# Shaping a Minibinder Against a Rieske Domain

An asparagine on a strand of the target meets both the backbone of one binder helix and a side chain of the next. The target is a Rieske domain-containing protein from Burkholderiaceae, and its partner is a 73-residue helical minibinder. All structures and binding outcomes here are computed, not measured.

Target sequence: MSDIKCTDNVKSWARVDGLSSSATAFPAVAKIGDLRVVILDTGNGLRGVELACPHMKAPMSNGIMMGQGTMVRCPKHNFIFRLSDGKGVNCVGLNLKVYEVRRDGDGVEVLV

Starting binder: QSRVGGMTFEEIFELLKKLEDKEEFRKAMKKLIRFAINYLDDKDLFKFAYIMNYFKEKDPEKYKIAFKLLMEQ

A model of the two together, with the target as the first chain:
Amino acid sequence: MSDIKCTDNVKSWARVDGLSSSATAFPAVAKIGDLRVVILDTGNGLRGVELACPHMKAPMSNGIMMGQGTMVRCPKHNFIFRLSDGKGVNCVGLNLKVYEVRRDGDGVEVLV
Amino acid sequence: QSRVGGMTFEEIFELLKKLEDKEEFRKAMKKLIRFAINYLDDKDLFKFAYIMNYFKEKDPEKYKIAFKLLMEQ
Repeated sequence: MSDIKCTDNVKSWARVDGLSSSATAFPAVAKIGDLRVVILDTGNGLRGVELACPHMKAPMSNGIMMGQGTMVRCPKHNFIFRLSDGKGVNCVGLNLKVYEVRRDGDGVEVLV
Repeated sequence: QSRVGGMTFEEIFELLKKLEDKEEFRKAMKKLIRFAINYLDDKDLFKFAYIMNYFKEKDPEKYKIAFKLLMEQ
């Protein structure tokens, strides 16, 4: 619990203000400090990805779900990323940051 | 059936595997990449992914060329 521990590698659940697990239409952009996370409804739970595509920062809020909720495609250049680990599918070496997301009551939380 | 310069993805892939000249490989690969980034069909995107992963695994020199071209788009 000490502030002097390296917190860069320690994650915690952050509540996203203004999002409702029952009422929000996904995809939705979560603002957590300076971080912008697109929350996707995969059909088997919620998953988060960074807003800026790692190629040229195209907004992943326009991403297209593929592979029955296992992948997301940036429509700008059709780069495909696995939602499990963010690795590029057609662009090995390029990675999209991904985030665990959970419903907690009517709230939505992102592991950051 | 999608075609790039009159060739199917399988035909392009066999050509790319055989090309030994780096500039000829670059030209052919660029045509495939330009088609893939303007894609309308999931099957063609997965065929493209298969091709890229083949070179990543089996011919890293060709993959370096292909990845650089891809990033430059």

That asparagine is target Asn78, contacted by binder helices 2 and 3. Helices 3 and 4 also lie against the target loop running from Val89 to Leu94. Below, residues belong to the binder unless marked as the target's. Each round edits the current lead, initially the starting binder, and only a predicted improvement replaces it.

## Helices 3 and 4 along the target loop

Round 1 tries Tyr63Ala + Phe67Gln, predicted to bind far worse than the current lead. On helix 4, Tyr63 rests against target Val92 and hydrogen-bonds to its backbone, while Phe67 covers target Gly93. With both rings gone, the binder cannot be placed reliably, though neither edit can be singled out.

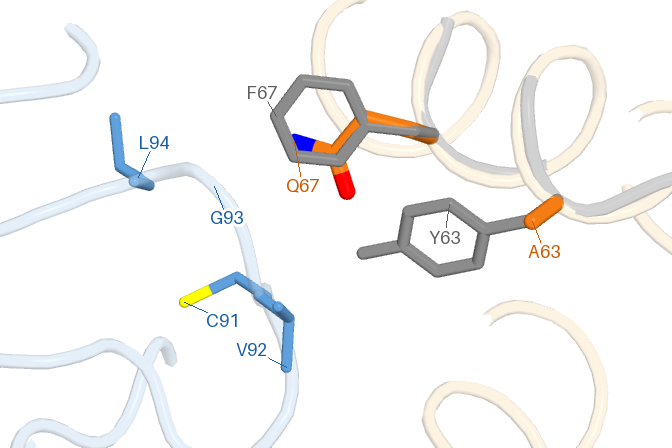
Tyr63Ala + Phe67Gln overlaid on the lead's pose, with old side chains gray, new ones orange and target Cys91 to Leu94 blue. In every panel, a dashed line is a polar contact in that particular model; the discussion ignores those that don't recur across predictions.

In round 2, the Phe48Tyr variant seems, by prediction, to bind less strongly than the current lead. This helix 3 ring still touches target Asn90 and adds a hydrogen bond to its backbone, but the binder shifts. Ala36, Ile37 and Leu45 gain contacts with target Asn90, Phe79 and Val89, respectively, while Ile37 leaves target His77 and Phe46 leaves target Met66 and Met71. The lost packing may outweigh the gains.

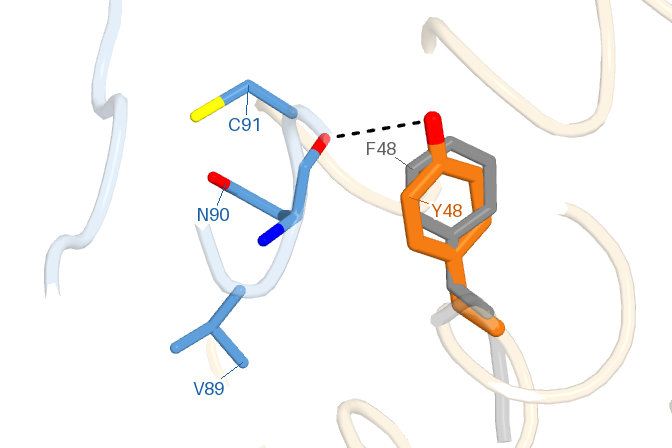
Phe48Tyr beside target Val89, Asn90 and Cys91, with the old binder overlaid on the new pose.

Round 3, Phe67Asp, gives a large loss in predicted affinity. The ring lay over target Gly93, and with aspartate no convincing complex emerges. Glycine leaves its backbone exposed, which plausibly suits a flat ring better than a short, charged group.

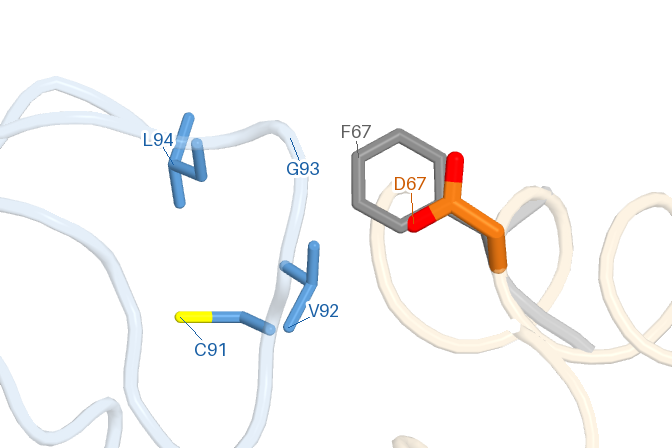
Phe67Asp on the lead's pose, with target Cys91 to Leu94.

In round 4, Asp42Ile + Tyr63Phe is expected to leave binding far less tight. Asp42 on helix 3 touched target Met66, and Tyr63 bonded to the backbone of target Val92. The variant's placement is uncertain. Losing the tyrosine hydroxyl could be responsible, but so could losing the aspartate.

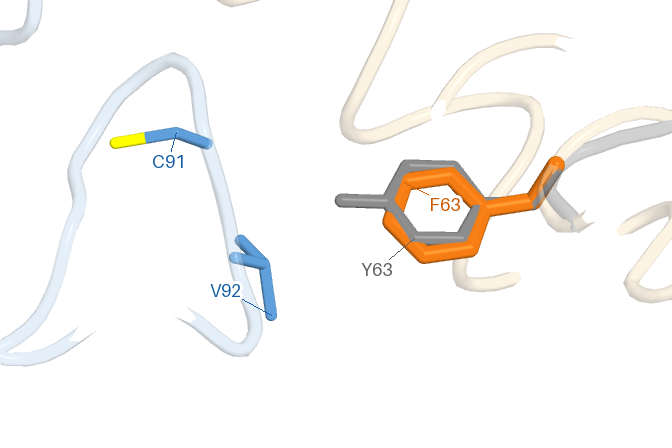
Tyr63Phe on the lead's pose, with target Cys91 and Val92.

Given Phe48Asn in round 5, the model expects greatly diminished binding. Phenylalanine leaned on target Asn90, whereas the asparagine variant finds no dependable fit. Even beside a polar target residue, the breadth of a ring may matter more than matching polarity.

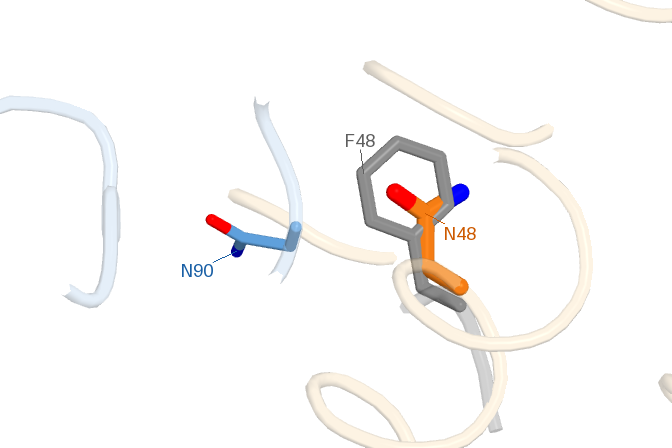
Phe48Asn on the lead's pose, with target Asn90.

Round 6 tries Leu70Glu, predicted to bind better than the current lead. On helix 4, glutamate lies against target Phe79 and Cys91 just as leucine did. Its methylene groups can pack while its charged tip stays hydrated, but the unchanged contacts do not explain the gain. This variant becomes the current lead.

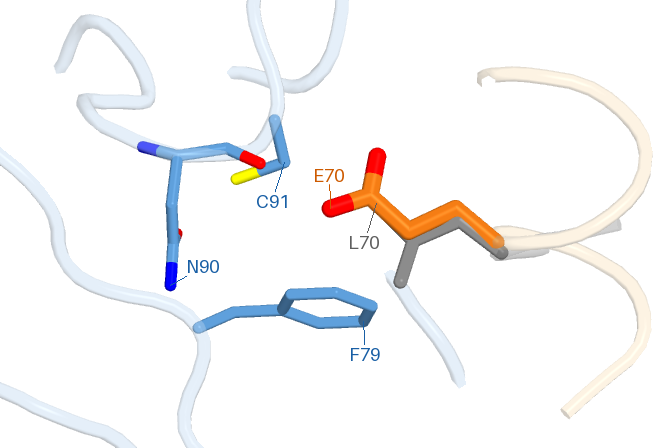
Leu70Glu with target Phe79, Asn90 and Cys91.

In round 7, Phe48Tyr, now alongside Glu70, appears in the model to bind far less strongly than the current lead. Phe48 touched target Asn90, but the tyrosine variant has no trustworthy placement, so contacts cannot show why one hydroxyl costs so much.

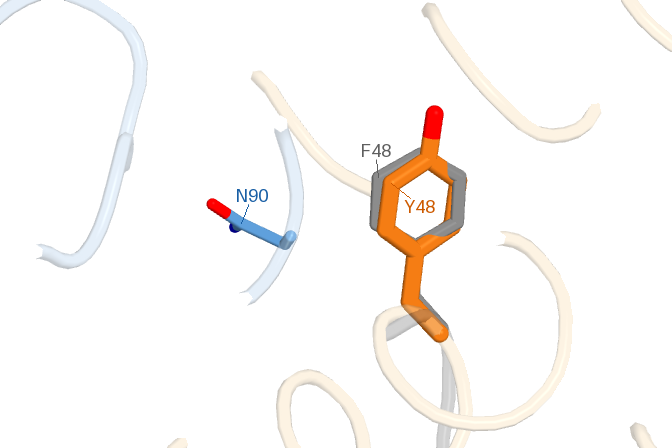
Phe48Tyr on the lead's pose, with target Asn90.

## The binder's contacts around target His77, Asn78 and the nearby loop

Round 8, Ile37Val + Gln73Leu, brings a steep fall in predicted affinity. Ile37 on helix 2 touched target His77 and made a backbone hydrogen bond to target Asn78, while the C-terminal Gln73 made one to target His77. The variant has no settled position. Both new residues retain their backbone groups, so altered side-chain fit at either site is a possible cause.

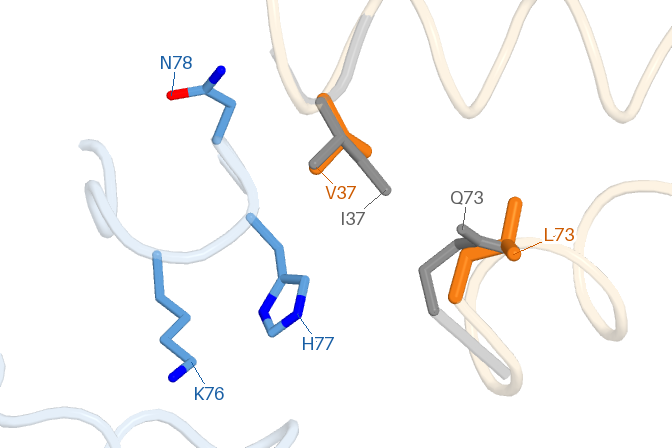
Ile37Val + Gln73Leu on the lead's pose, with target Lys76, His77 and Asn78.

In round 9, Phe67Leu is expected to leave the binder holding far less tightly. Without the ring over target Gly93, the complex is again poorly defined. Since leucine fares badly as well as aspartate, hydrophobicity alone seems insufficient, and aromatic size or flatness probably matters.

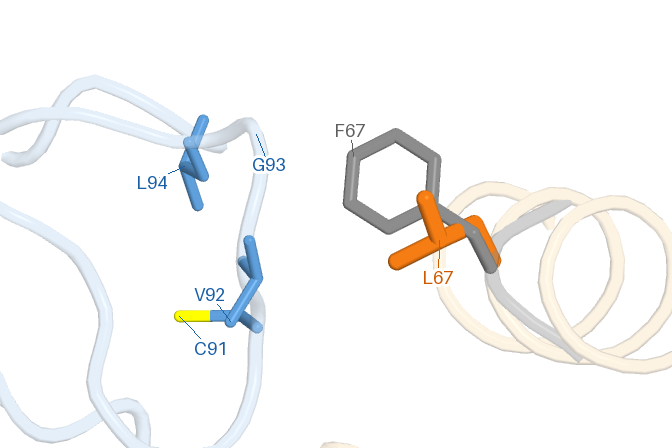
Phe67Leu on the lead's pose, with target Cys91 to Leu94.

Given Leu40Tyr in round 10, the model expects essentially unaltered binding. This loop leucine only grazes target Arg73 and Asn78, and tyrosine makes no lasting contact. Apparently little is at stake here, and Leu40 stays.

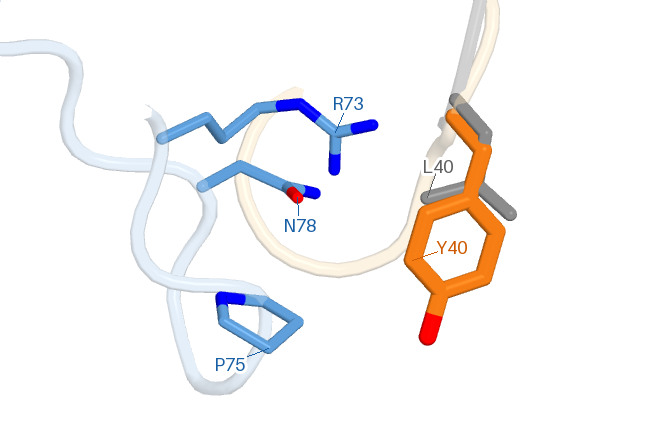
Leu40Tyr with target Arg73, Pro75 and Asn78.

Round 11 tries Phe48Tyr + Lys56His, predicted to bind better than the current lead. Both helix 3 positions keep their partners, Tyr48 against target Asn90 and His56 against target Val92. Elsewhere, Tyr63 gains packing on target Val92, as seen in the starting binder, and Phe67 reaches target Leu94.

Phe48Tyr alone scored poorly in this same background, so His56 evidently changes how the tyrosine is tolerated, perhaps by seating the binder more snugly on the target loop. Histidine is untested alone, and both edits enter the current lead.

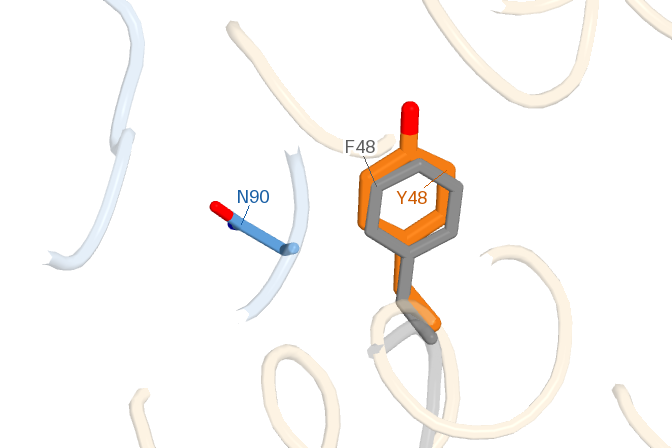
Phe48Tyr with target Asn90.

In round 12, the Tyr39Thr variant seems, by prediction, to bind more strongly than the current lead. The loop tyrosine had no persistent partner, whereas threonine makes a backbone hydrogen bond to target Asn78. A smaller, branched side chain may help the main chain approach. Thr39 is carried forward.

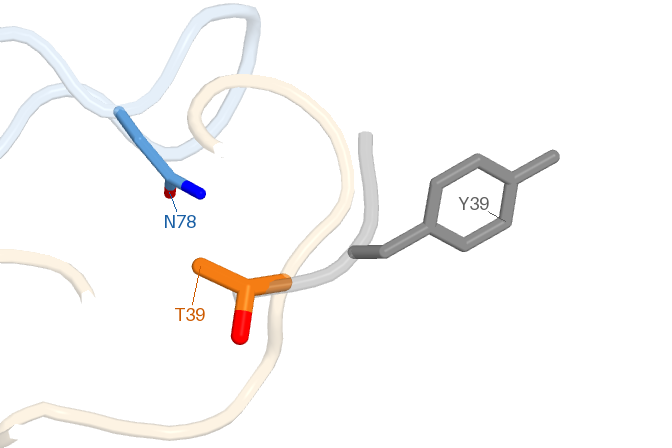
Tyr39Thr with target Asn78.

## The target's strands and their flanking loops

Round 13, Leu45Asn, yields a large drop in predicted affinity. Leucine on helix 3 nestles among target Arg73, Asn78 and Ile80, while asparagine merely brushes these and target Met66. The binder shifts, and Ala49 loses target Val89. Despite its polar members, this patch appears to need a nonpolar filling.

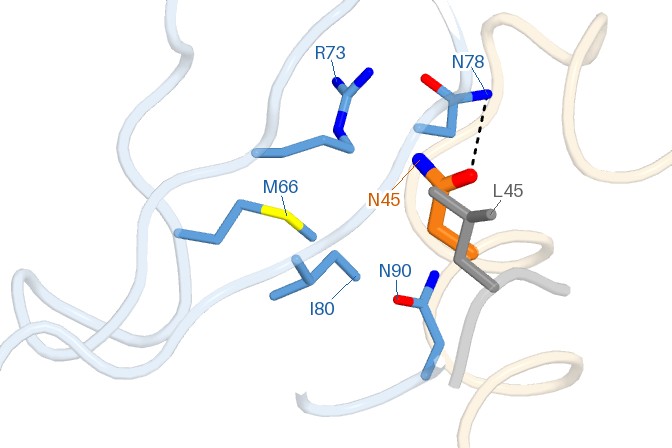
Leu45Asn with target Met66, Arg73, Asn78, Ile80 and Asn90.

In round 14, Asp42Ala + Tyr63Thr is expected to loosen binding greatly. In the current lead, Asp42 touches target Met66 and forms a salt bridge with target Arg73, while Tyr63 holds target Val92. The variant cannot be positioned with confidence. Alanine lacks the charge and threonine the reach, and either could matter.

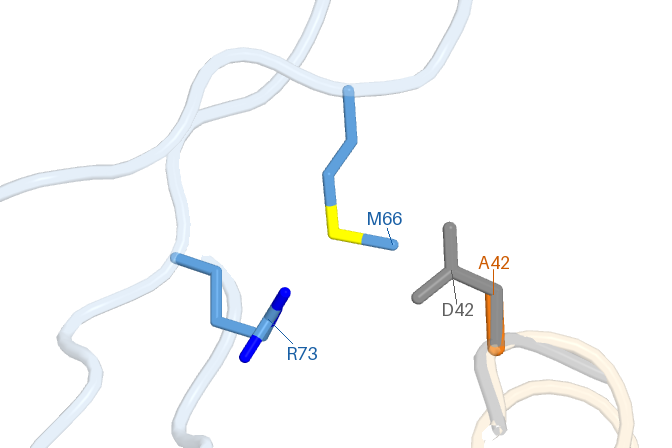
Asp42Ala on the lead's pose, with target Met66 and Arg73.

Given Ile37Gln in round 15, the model expects roughly unchanged binding. Glutamine still lies against target His77, although the backbone hydrogen bond to target Asn78 disappears. That bond seems dispensable here, perhaps because Thr39 engages the same residue. The current lead keeps Ile37.

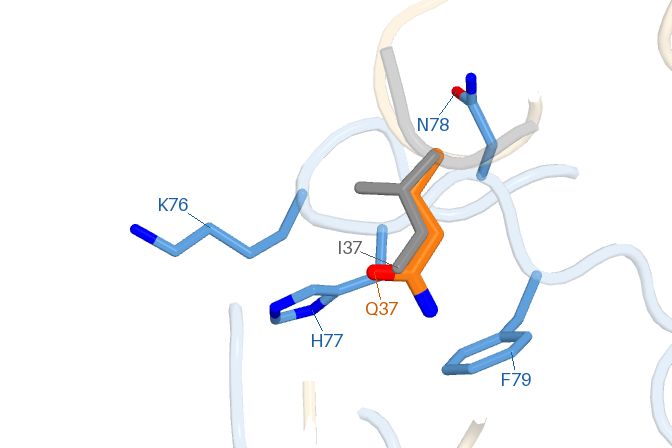
Ile37Gln with target Lys76 to Phe79.

Round 16 tries Glu20Lys + Glu70Leu, predicted to bind worse than the current lead. Loop position 20 has no stable target contact with either side chain. Leu70 keeps the packing on target Phe79 and Cys91, but Leu45 loses target Ile80. This agrees with the earlier preference for Glu70, though the charge reversal at position 20 may contribute.

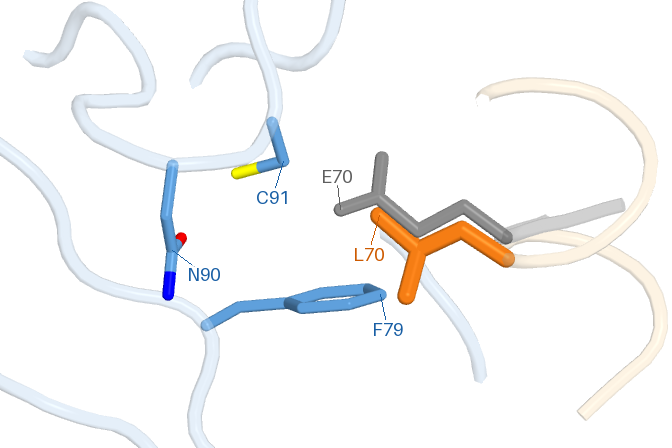
Glu70Leu with target Phe79, Asn90 and Cys91.

In round 17, the Tyr63Asp variant appears in the model to bind far less strongly than the current lead. Tyrosine supplied both packing and a hydrogen bond at target Val92, and without it no clear binding arrangement emerges. This edit isolates position 63, suggesting that a short acid cannot stand in for a long, hydroxyl-tipped ring.

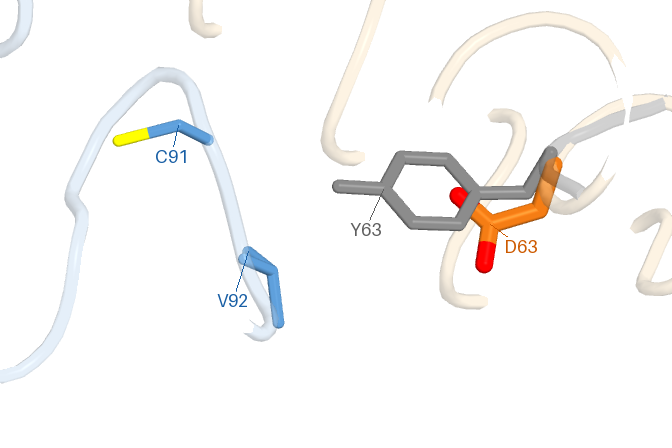
Tyr63Asp on the lead's pose, with target Cys91 and Val92.

Round 18, Ala36Thr + Ala49Asn, produces a large loss in predicted affinity. Ala36 on helix 2 made a backbone hydrogen bond to target Asn78, and Ala49 on helix 3 sat against target Val89 and Asn90. The variant's placement is unreliable. Crowding by the larger side chains is plausible at either position.

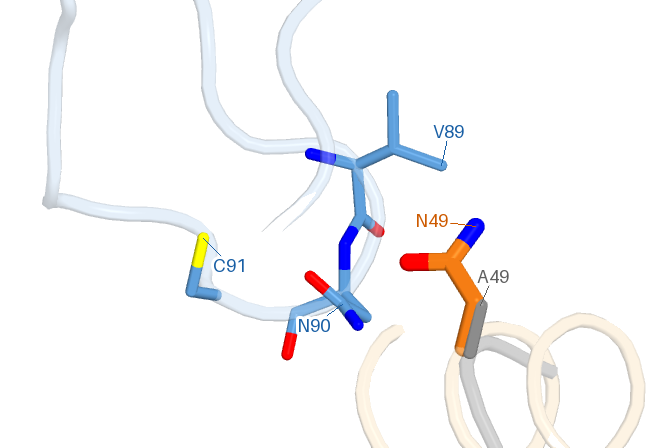
Ala49Asn on the lead's pose, with target Val89, Asn90 and Cys91.

## The whole interface

The best design comes from round 12 and carries Tyr39Thr + Phe48Tyr + Lys56His + Leu70Glu. It is predicted to bind far better than the starting binder, with a confidently modelled interface.

Final binder: QSRVGGMTFEEIFELLKKLEDKEEFRKAMKKLIRFAINTLDDKDLFKYAYIMNYFHEKDPEKYKIAFKLEMEQ

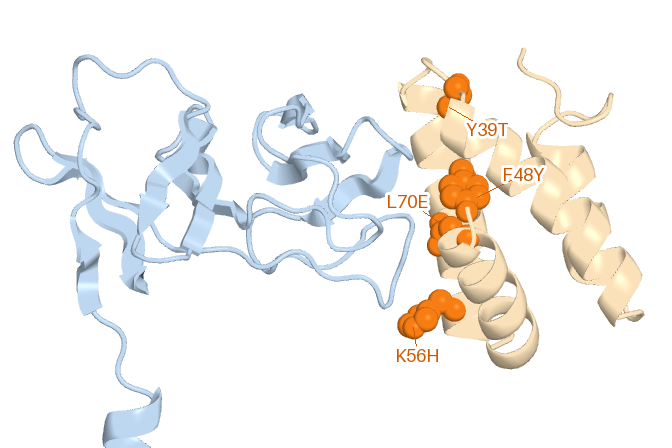
The final complex, with the target pale blue, the binder pale orange and side chains that differ from the start as orange spheres.

Along the target loop, the predictions favor aromatic side chains: Tyr63 to pack and hydrogen-bond at target Val92, Phe67 over target Gly93 and Leu94, and a ring at position 48 against target Asn90. Tyrosine at 48 is favored only when accompanied by His56. On the target's strands, they favor nonpolar Leu45, threonine at 39 for a backbone bond to target Asn78, and glutamate over leucine at 70, beside target Phe79.

Paired edits suggest, less firmly, keeping Asp42 near target Arg73 and small residues at 36 and 49. Position 37 tolerates glutamine, and position 40 tyrosine. The changes the predictions most clearly disfavor are removing the rings at 48, 63 or 67 and replacing Leu45 with a small polar residue.